How does a small helical protein grip a surface that mixes oily side chains with acidic ones? It must cover the first without stranding the second away from water. That is the problem posed by this helical face of PhoU, a phosphate transport accessory protein from Phycisphaerae. All structures and binding changes here are computed, and none has been measured.

Target sequence: MPLTPEGFEKRLKRLKADLVEQGRRVQEAVERAIEAVFERNAAKAQGVIHGDTAIDHTDVAIERTAVELLGDATRDGAALDDAQLRLVLTIVKVNNELERIADGAVNIAEQVETFVRLDAAPPETFRVMANSVAGILEATDTAFDEMNTTLARTVLLSDDAVIAFKSALLRETQERIAAGQESVDVGFALQVMATELERMADHCTNIAEQVIYVTTGAIVRHAGGKWTDADPNA

Starting binder: MDKKEATESLAKIIRALKDGDYEEAEEIKEEMKEELEEQDDHDLKTIMALLLLVIQYAMKRIKSAKDVEELEEHLRIIIEVKQSI

Backbone model:
């Protein structure tokens, strides 16, 4: 059966809903990984690590569905408007960012064993950084679900503050190691986790940028060293 | 809004939450959103943005006075870290 405009729109709405639900799963994975560190709970950490299989499966399914939808539209000569096409491309990009955030949650959960083995507690600066990133991720998921560009801009603005946190945490950790107040093994685990938290916030900014750009209609080629495109009429 | 005004808004919202006045806390949060949009100082704007996202996240999850105390400490540390840079 040829793809109708109504059929395309129905499938596109379902694809977006699947991605919104995937965002909620990734948010839960991040929250559970952070909790596992604070609680020194190895079983919860293993739950996050093993639960990543379902997130990976959904990631692949969403990308396949997006490709199939565009392929069906192409074969049937569908006249997609620019907003529809832009949303499909945005869904694929956001899906990729969410998978990378989920990978970060797994990497954080993998550090829990070090804190359990050494009976160590993460510092307060780490707790504040981790919970702040959890807040950023929830706002990011909401901004995409609602196509809320004001909230997306708030997410973008928050990123510089996260960078400051990573710097402060790692400096504090280095000083504690030098003073004999922290083990090198905990210091390494903190470095890994802080790096993953910063990457998560960066992925959230990429998602927020997609929310803003899908509404303006501007297609921006990233300045990978050579080109910046700013649409003055957008 | 300058740093003093941001600190005052935080004190107001924490007080409202301690009093269990979530409607007032929500009104203060909305005022902070408007102030963020009007802020010209980029460094202050980034801190306000993070504070707002943290407040929004926490307000959905407050169940006890202890949770409000944790939020208050969280916000204080965010401000202190930025001042140290």

Every change is made to the binder, and the contact partners named are the target's. Each variant is built on, and compared with, the best design so far, called the baseline.

What happens on changing alanine 6 to leucine, in helix 1, with no steady target contact? Binding is predicted to improve, and this becomes the baseline. The leucine makes no contact either. Binder Leu36 now meets Leu157, but any link is indirect.

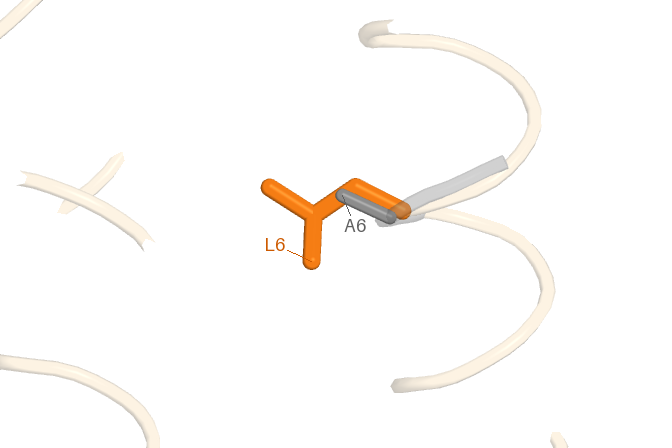
Alanine 6 to leucine, with no target residue nearby; close-ups show old side chains gray, new ones orange and target residues blue. The close-ups each come from a single predicted structure, whose polar contacts are dashed; the discussion ignores those that don't recur across predictions.

What about tyrosine 57 to phenylalanine, lysine 60 to arginine, glutamate 73 to tyrosine and isoleucine 85 to methionine? In helix 3, the tyrosine hydrogen-bonds to Glu31 and the lysine pairs with Glu138. The glutamate, in helix 4, lies near Glu124, and the terminal isoleucine touches Ala164. The variant is a far poorer predicted binder. All four still reach their partners, but phenylalanine cannot hydrogen-bond to Glu31, a plausible cost.

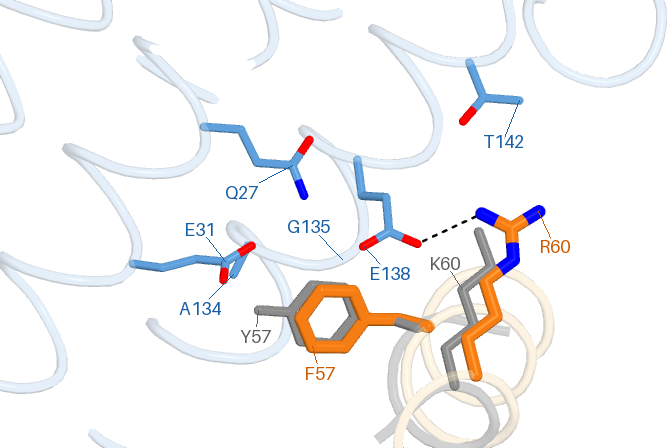
Tyrosine 57 to phenylalanine and lysine 60 to arginine, near Glu31 and Glu138.

How do lysine 45 to valine, leucine 50 to phenylalanine, arginine 61 to phenylalanine and isoleucine 85 to glutamate fare? The first three, in helix 3, respectively touch Leu157, nestle among Ser132, Ile136, Ser158 and Ala161, and form salt bridges with Glu31 and Glu138. The isoleucine meets Ala164. Together the changes are predicted to impair binding. Binder Phe50 additionally reaches Phe165, but Phe61 loses both salt bridges, which may matter more.

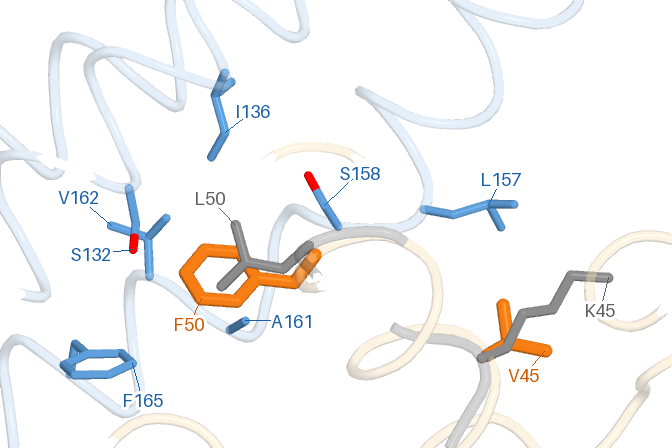
Leucine 50 to phenylalanine and lysine 45 to valine, near Ile136, Leu157 and Phe165.

What follows from leucine 50 to tyrosine, leucine 53 to glutamine, lysine 60 to histidine and glutamate 73 to leucine? The neighboring leucines share Ile136, and the second also covers Ala139, Thr154 and Val155. The lysine and glutamate face Glu138 and Glu124. Predicted binding is greatly impaired, and no reliable arrangement emerges. Putting polar glutamine on a largely nonpolar patch is one possible cause.

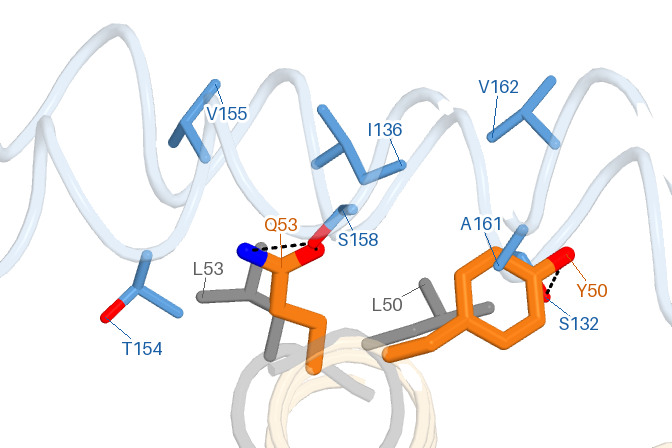
Leucine 53 to glutamine and leucine 50 to tyrosine, near Ile136, Val155 and Ser158.

And leucine 50 to methionine, leucine 53 to phenylalanine, lysine 60 to arginine and histidine 74 to leucine? The leucines cover Ile136 and the lysine pairs with Glu138, while the histidine, in helix 4, hydrogen-bonds to Ser132 and the Val128 backbone. This is a much poorer predicted binder. The first three keep their partners, but the histidine's bonds vanish, as does binder His42's bond to Asp160. The larger ring at 53 may disturb the fit.

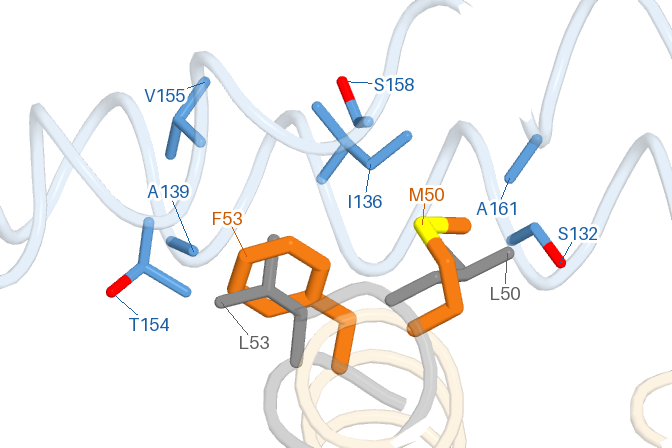
Leucine 53 to phenylalanine and leucine 50 to methionine, near Ile136, Ala139 and Val155.

What comes of leucine 53 to glutamate, arginine 61 to tyrosine, isoleucine 77 to histidine and valine 81 to alanine? The leucine covers Val155 and the arginine bridges Glu31 and Glu138. Along helix 4, the isoleucine touches Glu124 and Val128, and the valine Ala164 and Phe165. The changes are predicted to impair binding severely, leaving its geometry uncertain. Burying an acid while removing salt bridges is probably costly.

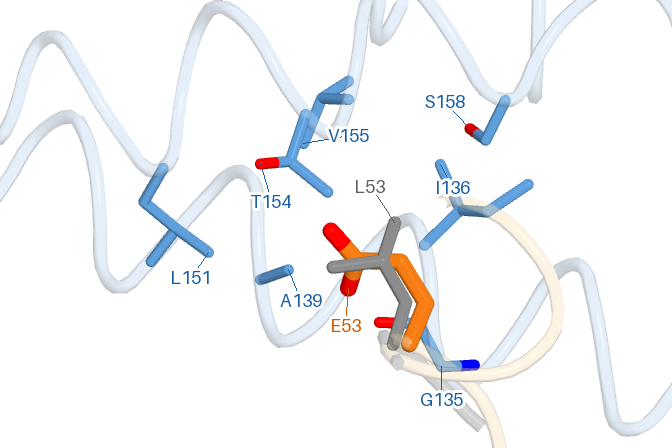
Leucine 53 to glutamate, overlaid on the baseline's pose near Ile136, Ala139 and Val155.

How about lysine 33 to alanine, glutamate 38 to lysine, glutamate 73 to arginine and isoleucine 77 to methionine? The first two, in helix 2, lack steady contacts. Binder Glu73 sits near the like-charged Glu124, and Ile77 touches Glu124 and Val128. The result is a better predicted binder and the new baseline. Methionine also reaches Thr125 and Phe165, arginine grazes Glu124, and binder Thr46 gains backbone hydrogen bonds to Leu157 and Ala161. Relieved repulsion and broader packing could both help, though neither is isolated.

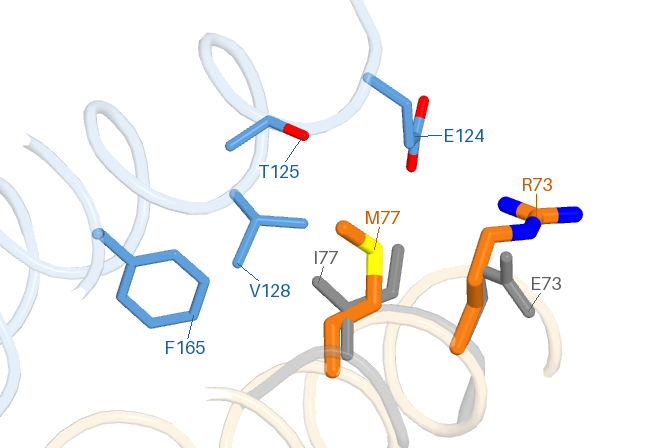
Isoleucine 77 to methionine and glutamate 73 to arginine, near Glu124, Val128 and Phe165.

Does lysine 63 to arginine, in a loop with no steady target contact, matter? Predicted binding is essentially unchanged, so the baseline stays. Arginine keeps the charge and likewise finds no partner.

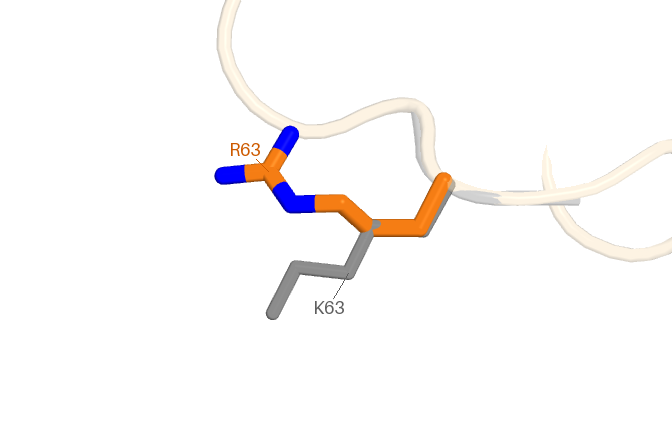
Lysine 63 to arginine, with no target residue nearby.

What of lysine 45 to isoleucine, where the lysine lies against Leu157? The variant is a comparable predicted binder and is not kept. Isoleucine makes the same contact, suggesting that lysine's carbon chain already suffices.

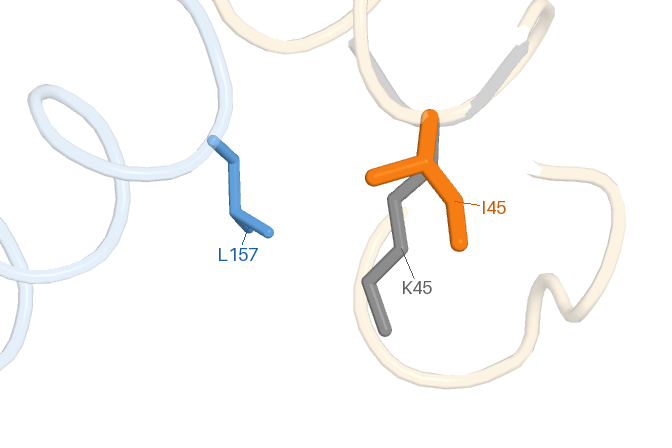
Lysine 45 to isoleucine, beside Leu157.

Where do leucine 50 to tyrosine, valine 54 to isoleucine, arginine 61 to leucine and methionine 77 to arginine lead? The leucine and valine share Ser132, the arginine bridges Glu31 and Glu138, and the methionine spans Glu124 to Phe165. Binding is predicted to be sharply impaired. Binder Tyr50 hydrogen-bonds to Ser132, and Arg77 bonds to Thr125 and Glu172. These gains apparently cannot offset crowding or the salt bridges lost at 61.

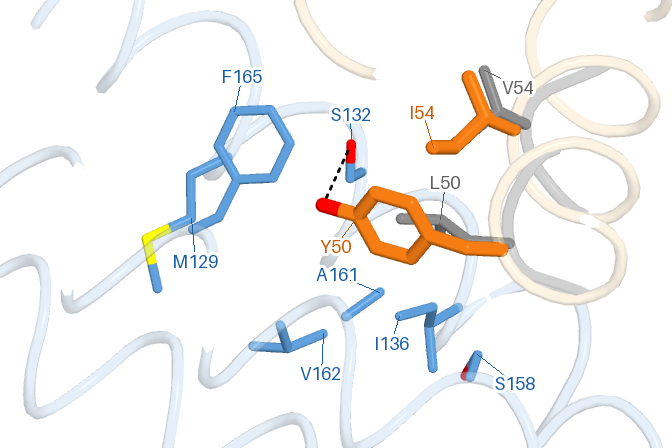
Leucine 50 to tyrosine and valine 54 to isoleucine, near Ser132, Ile136 and Phe165.

What does lysine 82 to arginine do, where helix 4 brushes Asp160 and Ala164? Predicted binding holds about level, and the baseline stands. Arginine only skims Asp160 and Ala161, forming no salt bridge.

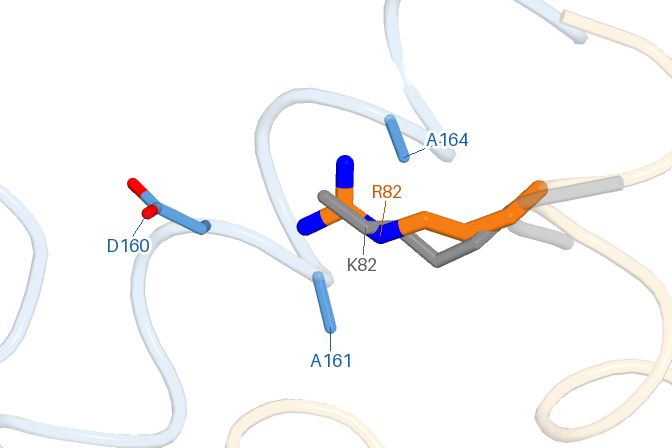
Lysine 82 to arginine, near Asp160, Ala161 and Ala164.

And isoleucine 85 to serine, where the binder's tail rests on Ala164? This is a similar predicted binder and is set aside. The contact disappears, so it probably contributes little.

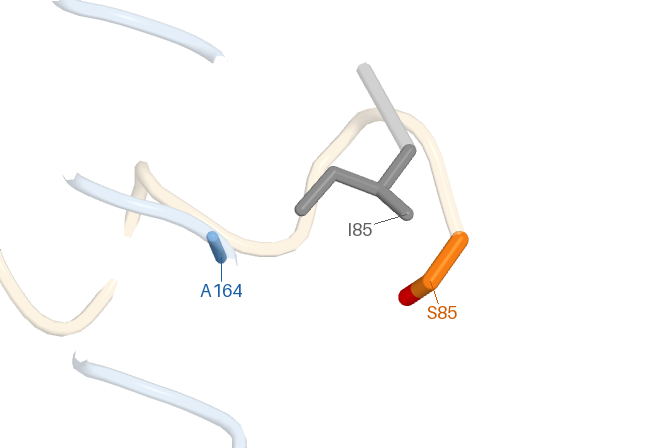
Isoleucine 85 to serine, near Ala164.

What results from leucine 50 to serine, valine 54 to histidine, glutamate 70 to glutamine and valine 81 to isoleucine? Respectively, these residues cover Ile136, touch Ser132, graze Arg127 and meet Ala164 and Phe165. Predicted binding hardly moves, and the baseline remains. Serine hydrogen-bonds to the Ser158 backbone and histidine to Ser132, perhaps making up for leucine's lost packing.

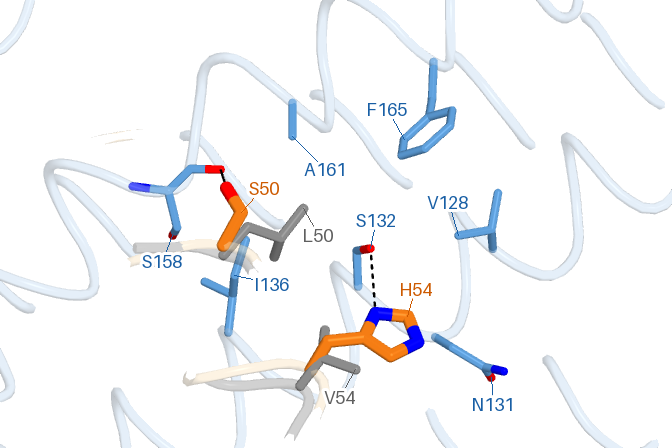
Leucine 50 to serine and valine 54 to histidine, near Asn131, Ser132 and Ser158.

How do alanine 49 to valine, leucine 50 to isoleucine, arginine 61 to asparagine and arginine 73 to aspartate behave? The alanine tucks against Thr154, Leu157 and Ser158, the leucine covers Ile136, and the arginines face Glu31 and Glu138, and Glu124, respectively. The variant is a far poorer predicted binder, with no dependable placement. Losing two positive charges and adding an acid likely suits these glutamates badly.

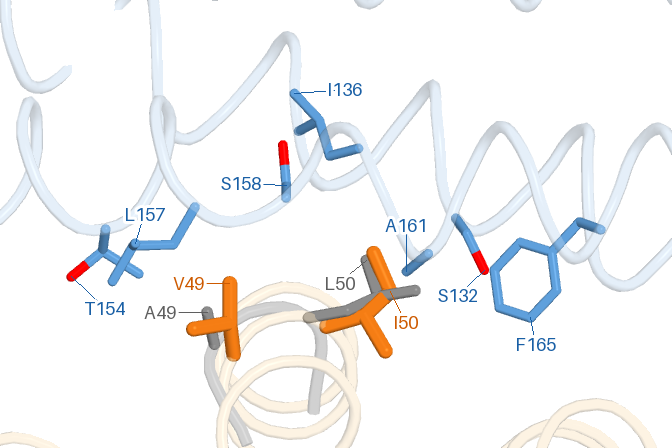
Leucine 50 to isoleucine and alanine 49 to valine, near Ile136, Thr154 and Ser158.

What about alanine 49 to valine, glutamine 56 to methionine, tyrosine 57 to lysine and arginine 73 to lysine? The alanine abuts Thr154, while the glutamine and arginine graze Leu151 and Glu124. The tyrosine bonds to Glu31 and lies across Ala134, Gly135 and Glu138. The set is predicted to impair binding greatly. Binder Lys57 forms a salt bridge with Glu31, but Thr46 loses its backbone bonds. Valine's bulk or the missing ring could be responsible.

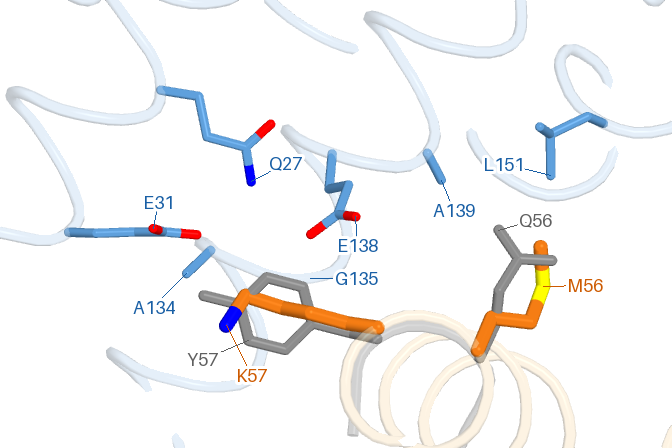
Tyrosine 57 to lysine and glutamine 56 to methionine, near Glu31, Glu138 and Leu151.

What follows glutamate 30 to asparagine, threonine 46 to alanine, methionine 77 to lysine and serine 84 to asparagine? The glutamate has no steady partner, the threonine bonds to the Leu157 and Ala161 backbone, the methionine spans Glu124 to Phe165, and the serine brushes Arg171. Predicted binding is much the same, so nothing is carried forward. Alanine loses the bonds and lysine retains only Val128, suggesting that the lost contacts are dispensable.

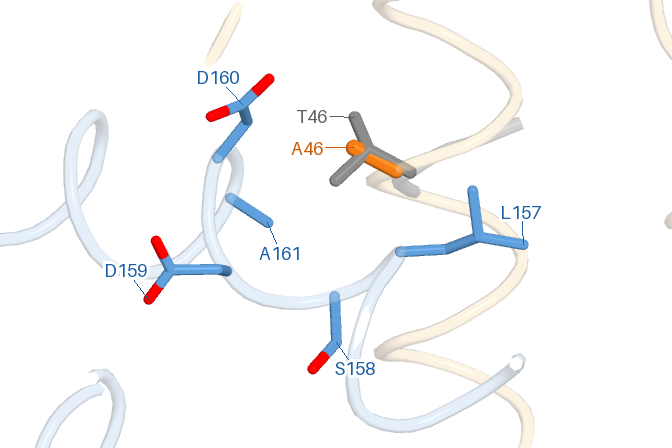
Threonine 46 to alanine, near Leu157, Asp160 and Ala161.

And histidine 42 to arginine, aspartate 43 to lysine, threonine 46 to proline and histidine 74 to asparagine? At the start of helix 3, the histidine bonds to Asp160, the aspartate lacks steady contact, and the threonine bonds to the target backbone. Binder His74 bonds to Val128 and Ser132. The variant is a roughly equal predicted binder and is not adopted. All those hydrogen bonds go, so none appears essential, while proline touches Asp160 and Ala161 and asparagine touches Val128.

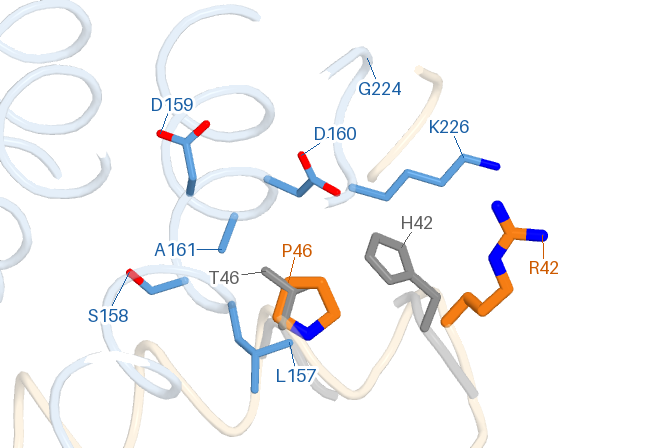
Threonine 46 to proline and histidine 42 to arginine, near Asp160 and Ala161.

The best design overall, a better predicted binder than the start, combines alanine 6 to leucine, lysine 33 to alanine, glutamate 38 to lysine, glutamate 73 to arginine and isoleucine 77 to methionine.

Final binder: MDKKELTESLAKIIRALKDGDYEEAEEIKEEMAEELEKQDDHDLKTIMALLLLVIQYAMKRIKSAKDVEELERHLRMIIEVKQSI

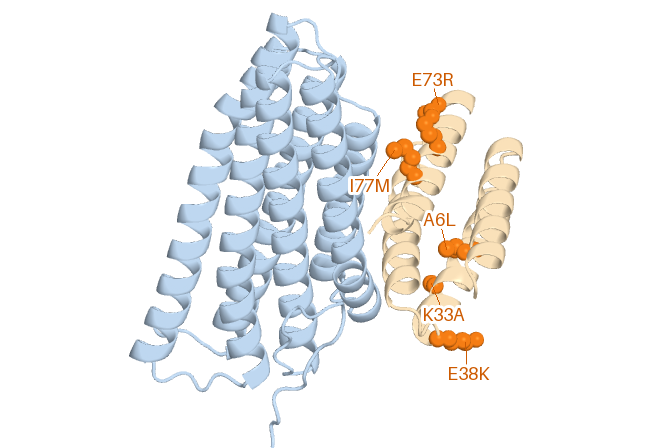
The final complex, target pale blue and binder pale orange, with changed side chains as orange spheres.

The predictions favor an interface carried by binder helices 3 and 4, though most of the evidence comes from grouped changes. Helix 3 does best with a small residue at 49, leucine at 53 against Ile136 and Val155, and Tyr57, Lys60 and Arg61 facing the target's Glu31 and Glu138. Position 50 suits leucine, or serine alongside histidine at 54. On helix 4, the favored pairing is arginine at 73 near Glu124 and methionine at 77 over Val128 and Phe165. Binder positions 42, 45, 46, 63, 82 and 85 look tolerant. The predictions argue against aromatic rings at 50, polar or bulkier residues at 53, an acid at 73, and giving up the salt bridges at 61.